How does a binder grip a surface where greasy side chains sit among charged ones? It has to cover the hydrophobic groups while leaving the polar ones either a partner or access to water. That is the problem posed by our target, a DUF493 domain-containing protein from a Flavobacteriales bacterium.

Here is the target: MDKYKGLKEKLSKQEFPCKYMFKFIITQAKLVELNPYFKDAQIKTKPSSKGTYISFTAVVIAVSADEIIERYKSLSHIEGLISL

And here is our starting nanobody: QVQLQESGGGLVQAGGSLRLSCAAAGRTSILKAVGWFRQAPGKEREFVGTMSLALGITYYADSVKGRFIISRDNAKNTVYLQMNSLKPEDTAVYYCAAFSLDPRTDDIEVYWGQGTQVTVSS

Nothing is measured in a laboratory: structures and outcomes alike are computed predictions. Numbering is sequential along each chain, rather than by an antibody scheme. Every mutation is in the binder, and each trial builds on the running best.

## Trial 1: position 101

We begin in the CDR3 loop, with leucine 101 to serine. The leucine rests against target Lys23, Ile25 and Leu84. Predicted binding is preserved, and we keep the starting design. Serine only grazes target Leu84, so the leucine's packing appears dispensable.

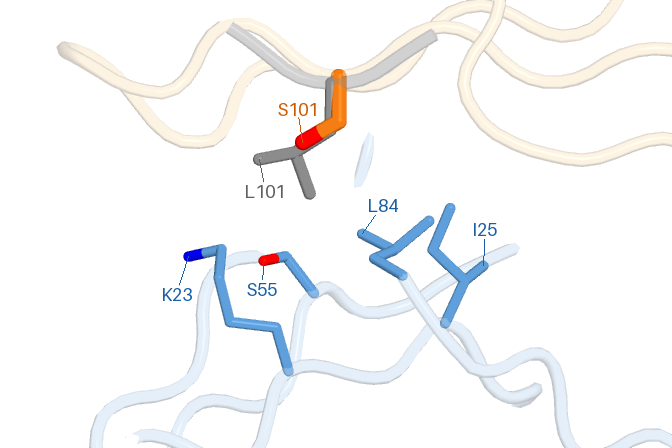
Leucine 101 to serine, with the old side chain gray, the new one orange, and target Lys23, Ile25 and Leu84 blue. Dashes in these pictures mark polar contacts in a single prediction; some don't hold up in repeat predictions, and the text doesn't count them.

## Trial 2: position 99

Nearby, we change phenylalanine 99 to isoleucine. The ring lies against target Ile25, Tyr53 and Ile82. With this mutation, the modelled complex seems more loosely bound. Of those partners, isoleucine keeps only Ile82, probably because it cannot span the patch as a ring does.

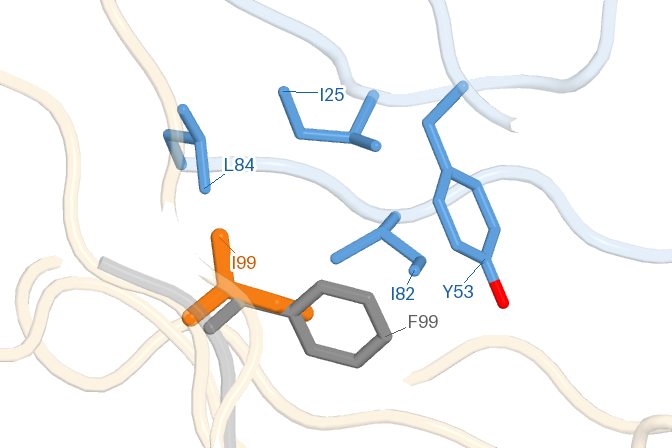
Phenylalanine 99 to isoleucine, beside target Ile25, Tyr53 and Ile82.

## Trial 3: position 33

In CDR1, we try alanine 33 to isoleucine. The alanine just brushes target Ile82, Ser83 and Leu84. The predicted interface is far less stable. No reliable binding arrangement emerges, suggesting too little room for a branched side chain.

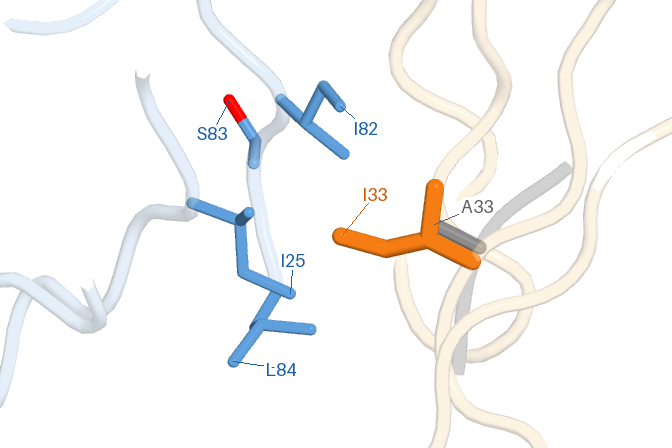
Alanine 33 to isoleucine, near target Ile82, Ser83 and Leu84.

## Trial 4: position 57

Now to CDR2, and isoleucine 57 to leucine. The isoleucine contacts target Tyr4, Tyr72 and Ser83. Binding is expected to stay level with the running best, which we retain. Leucine meets the same partners, so either hydrophobic shape seems to fit.

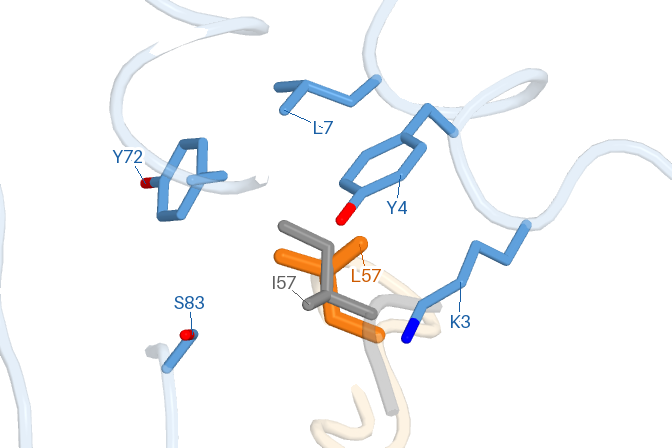
Isoleucine 57 to leucine, with target Tyr4, Tyr72 and Ser83.

## Trial 5: position 99

Next comes phenylalanine 99 to proline, replacing the ring that covers target Ile25, Tyr53 and Ile82. Predicted binding is severely impaired. Proline reaches both isoleucines, so contacts alone hardly explain so large a drop. Its constrained backbone may distort CDR3.

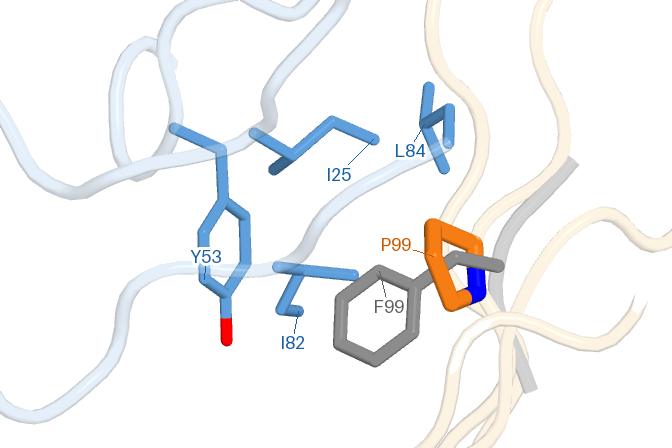
Phenylalanine 99 to proline, beside target Ile25, Tyr53 and Ile82.

## Trial 6: position 52

Consider serine 52 to arginine, in CDR2. The serine touches target Ser83 and hydrogen-bonds to its backbone. The modelled complex seems more loosely bound. Arginine hydrogen-bonds to target Tyr72 and the Leu84 backbone, but binder Leu55 loses its packing against both, and binder Thr50 loses its bond to target Leu81. The long side chain may cost its neighbours more than it contributes.

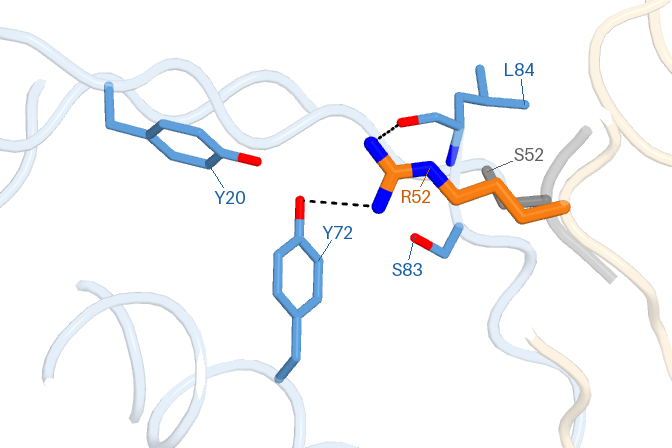
Serine 52 to arginine, with target Tyr72, Ser83 and Leu84.

## Trial 7: position 99

What about phenylalanine 99 to asparagine? An amide replaces the ring against target Ile25, Tyr53 and Ile82. The computed interface is much less stable, and the binder cannot be placed with confidence. Taken with isoleucine and proline, this suggests that the patch prefers a large hydrophobic ring.

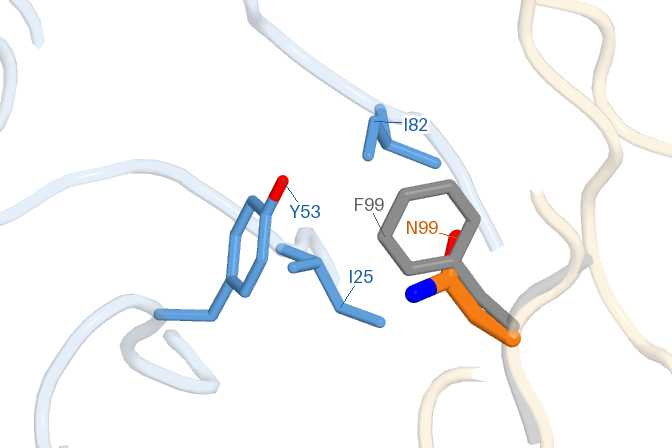
Phenylalanine 99 to asparagine, laid onto the earlier design's pose, with target Ile25, Tyr53 and Ile82.

## Trial 8: position 106

Further along CDR3, we change aspartate 106 to glycine. The aspartate forms salt bridges with target Lys23 and Lys44 and leans on Lys46. Binding is expected to increase relative to the running best, so we carry Gly106 forward.

Glycine only skims target Lys46 and Ser55, and binder Leu101 loses touch with target Lys23, so the contacts do not explain the gain. Perhaps glycine relaxes the loop, while exposed salt bridges, competing with water, are worth little.

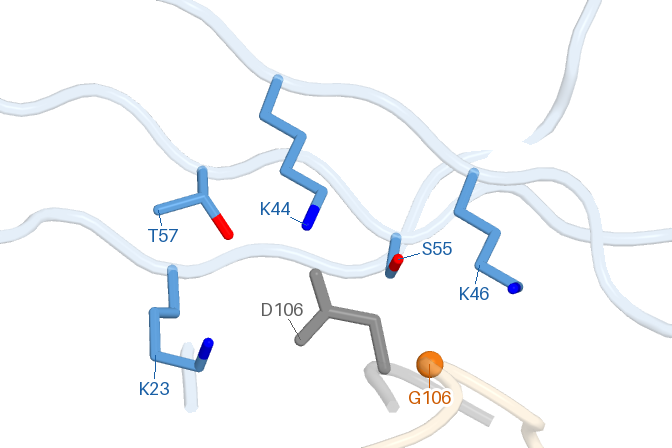
Aspartate 106 to glycine, near target Lys23, Lys44 and Lys46.

## Trial 9: positions 52 and 59

Here CDR2 takes two mutations, serine 52 to leucine and tyrosine 59 to phenylalanine. In the running best, the serine touches target Ser83. The tyrosine hydrogen-bonds to the target's Tyr72 backbone and contacts Leu75, Ser76, Leu81 and Ser83. Predicted binding is greatly impaired, leaving no dependable pose. Both mutations remove a hydroxyl beside polar target groups, and either could be responsible.

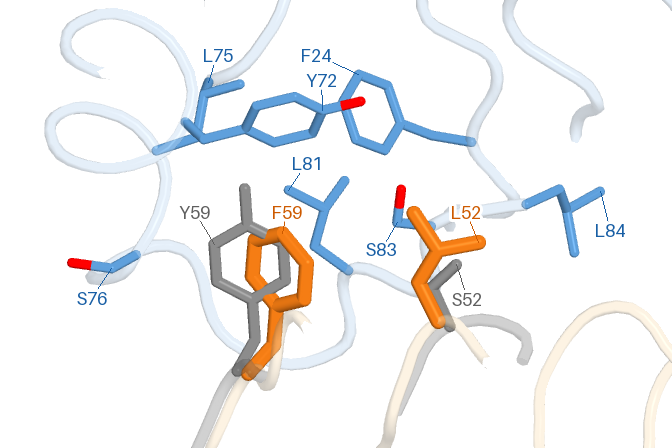
Serine 52 to leucine and tyrosine 59 to phenylalanine, with target Tyr72, Leu81 and Ser83.

## Trial 10: positions 52 and 101

We pair serine 52 to tyrosine with leucine 101 to serine. The old residues touch target Ser83 and Leu84, respectively. The modelled complex seems far more loosely bound, and its geometry is uncertain. Since Ser101 alone is tolerated in the starting design, suspicion falls on the tyrosine's bulk.

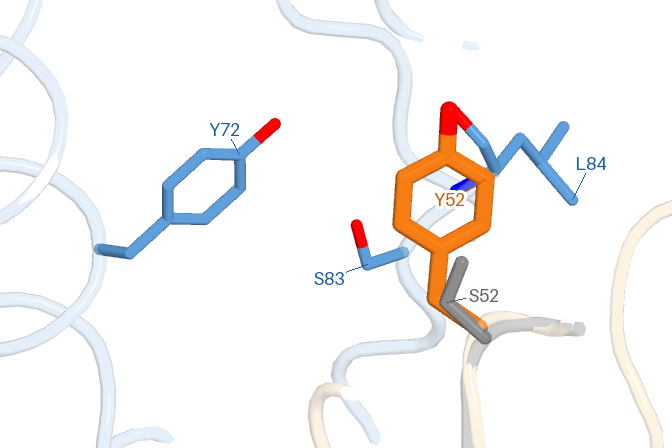
Serine 52 to tyrosine, near target Tyr72, Ser83 and Leu84.

## Trial 11: positions 56 and 57

Within CDR2, we try glycine 56 to proline and isoleucine 57 to asparagine. The glycine grazes target Lys3, while the isoleucine meets target Tyr4, Tyr72 and Ser83. The predicted interface is far less stable.

Yet Pro56 makes a backbone hydrogen bond to target Lys3, and Asn57 bonds to target Tyr4 and Ser83. Meanwhile, binder Thr58 and Tyr59 lose their hydrogen bonds. A stiffened turn or lost hydrophobic character may outweigh the new bonds.

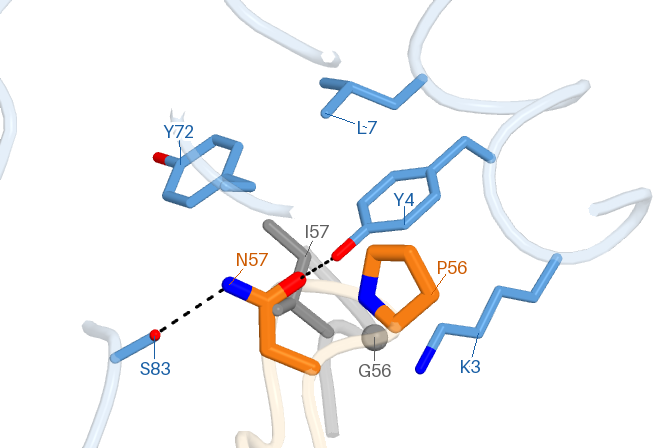
Glycine 56 to proline and isoleucine 57 to asparagine, with target Lys3, Tyr4, Tyr72 and Ser83.

## Trial 12: positions 55 and 57

In the same loop, leucine 55 to threonine accompanies isoleucine 57 to asparagine. The leucine touches target Leu84, and the isoleucine target Tyr4, Tyr72 and Ser83. Binding is expected to fall steeply from the running best, with no trustworthy pose. Asn57 is a recurring suspect, although it is never tested alone.

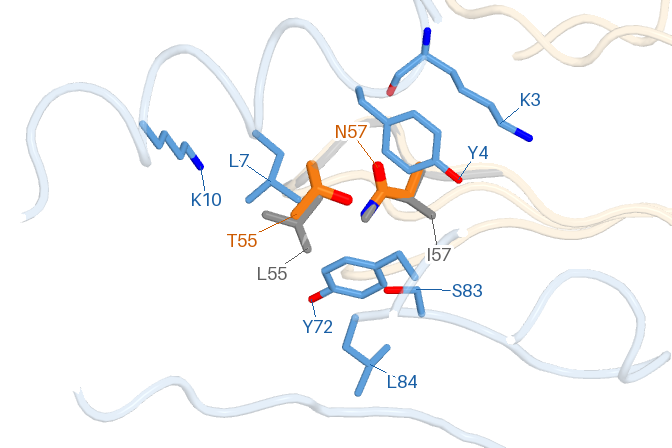
Leucine 55 to threonine and isoleucine 57 to asparagine, laid onto the earlier pose, with target Tyr4, Tyr72 and Leu84.

## Trial 13: positions 105 and 110

Back in CDR3, we change threonine 105 to valine and valine 110 to threonine. The Thr105 backbone hydrogen-bonds to target Lys46, and Val110 rests on target Tyr53. Predicted binding is preserved, and neither mutation is kept. The backbone bond survives, Thr110 scarcely reaches the tyrosine, and binder Asp107 gains hydrogen bonds to target Ser49, possibly in compensation.

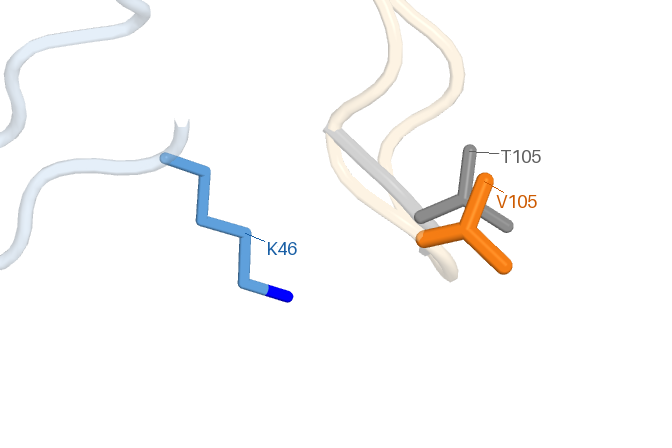
Threonine 105 to valine, beside target Lys46.

## Trial 14: positions 33 and 56

Now take alanine 33 to glycine with glycine 56 to serine. The alanine lightly touches target Ile82, Ser83 and Leu84, and the glycine target Lys3. The modelled complex seems much more loosely bound. Gly33 brushes only target Ile82, Ser56 still grazes target Lys3, and hydrogen bonds shift elsewhere. These contacts offer no clear explanation, though moving a glycine may reshape either loop.

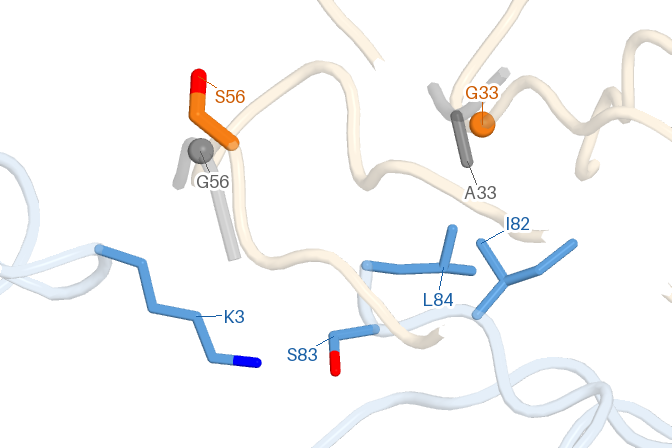
Alanine 33 to glycine and glycine 56 to serine, with target Lys3, Ile82, Ser83 and Leu84.

## Trial 15: positions 52 and 58

In CDR2, we combine serine 52 to asparagine with threonine 58 to glutamine. The serine contacts target Ser83, and the threonine's backbone hydrogen-bonds to target Lys3. The predicted interface is plausibly more stable, and both mutations join the running best.

Asn52 hydrogen-bonds to target Ser83 and the Leu84 backbone, packing against both. Gln58 keeps the backbone bond and also lies against target Lys3. A compact amide may suit the target's chain end, but we cannot divide the credit.

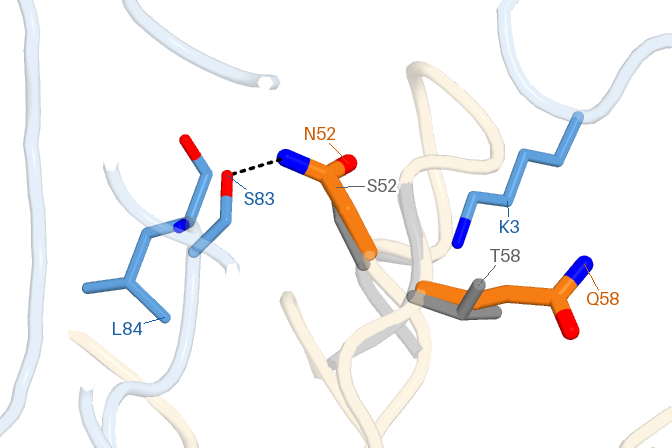
Serine 52 to asparagine and threonine 58 to glutamine, with target Lys3, Ser83 and Leu84.

## Trial 16: positions 55 and 105

Next are leucine 55 to threonine and threonine 105 to lysine. Leu55 now meets target Leu7 through packing and a hydrogen bond between backbones, while the Thr105 backbone bonds to target Lys46. Binding is expected to decrease relative to the running best. Thr55 keeps the packing but loses the bond. Lys105 keeps its bond, but binder Asp107 loses its salt bridge to target Lys46, perhaps disturbed by the added charge. Either mutation could matter.

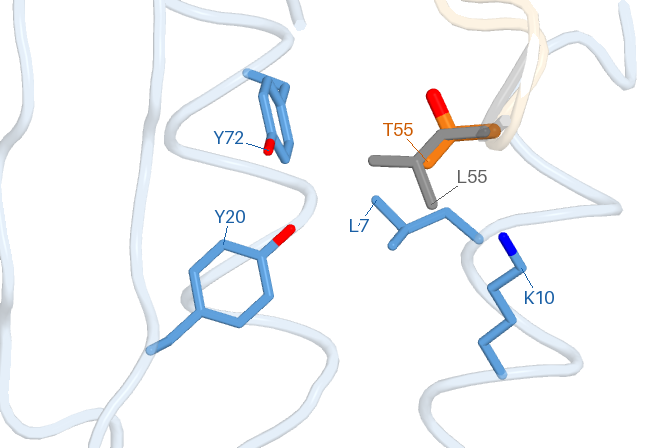
Leucine 55 to threonine, near target Leu7, Lys10, Tyr20 and Tyr72.

## Trial 17: position 105

We try threonine 105 to asparagine, where the binder's backbone bonds to target Lys46. Predicted binding is preserved, and the running best stands. The bond persists, presumably because it needs no particular side chain.

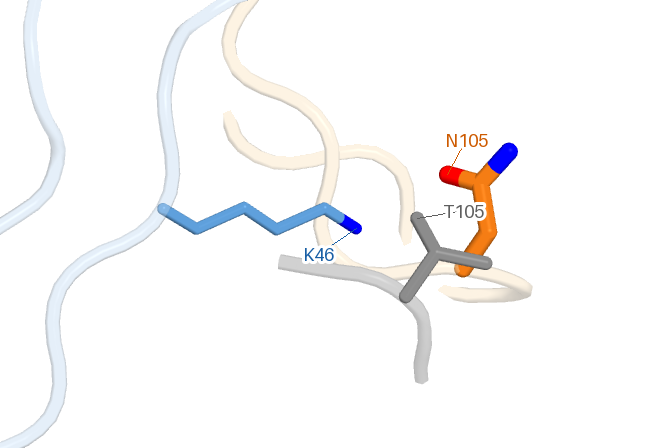
Threonine 105 to asparagine, beside target Lys46.

## What this target wants

The best design overall carries aspartate 106 to glycine, serine 52 to asparagine and threonine 58 to glutamine. It is predicted to bind better than the start, through a confidently modelled interface.

Here is its sequence: QVQLQESGGGLVQAGGSLRLSCAAAGRTSILKAVGWFRQAPGKEREFVGTMNLALGIQYYADSVKGRFIISRDNAKNTVYLQMNSLKPEDTAVYYCAAFSLDPRTGDIEVYWGQGTQVTVSS

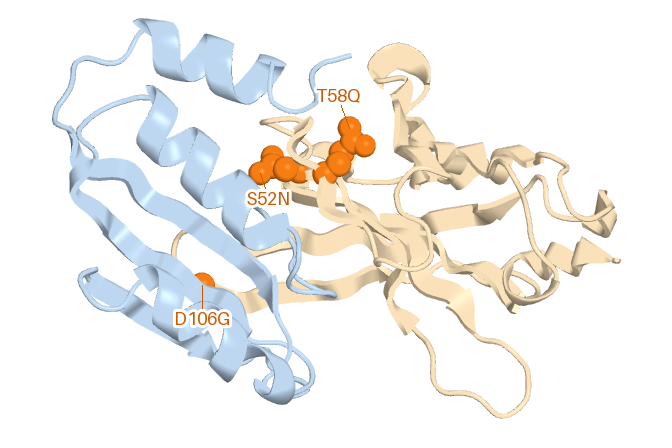
The whole final complex, with the target pale blue, the binder pale orange, and side chains that differ from the start as orange spheres.

The predictions favor an aromatic ring at binder position 99, over target Ile25 and Ile82, and isoleucine or leucine at 57, against target Tyr4 and Tyr72. Binder Tyr59 and Ile108 also pack broadly, although no trial isolates their contributions. Around these contacts, the favored binder has a compact polar residue at 52, with asparagine faring best alongside Gln58, and glycine at 106. Positions 101 and 105 allow some freedom.

The predictions argue against bulk at binder positions 33 and 52, and against giving up Phe99. More tentatively, because the mutations come in pairs, they discourage a polar residue at 57 and replacing Leu55 or Gly56. Overall, they favor keeping the hydrophobic patches covered and adding polar contacts where the loops can accommodate them.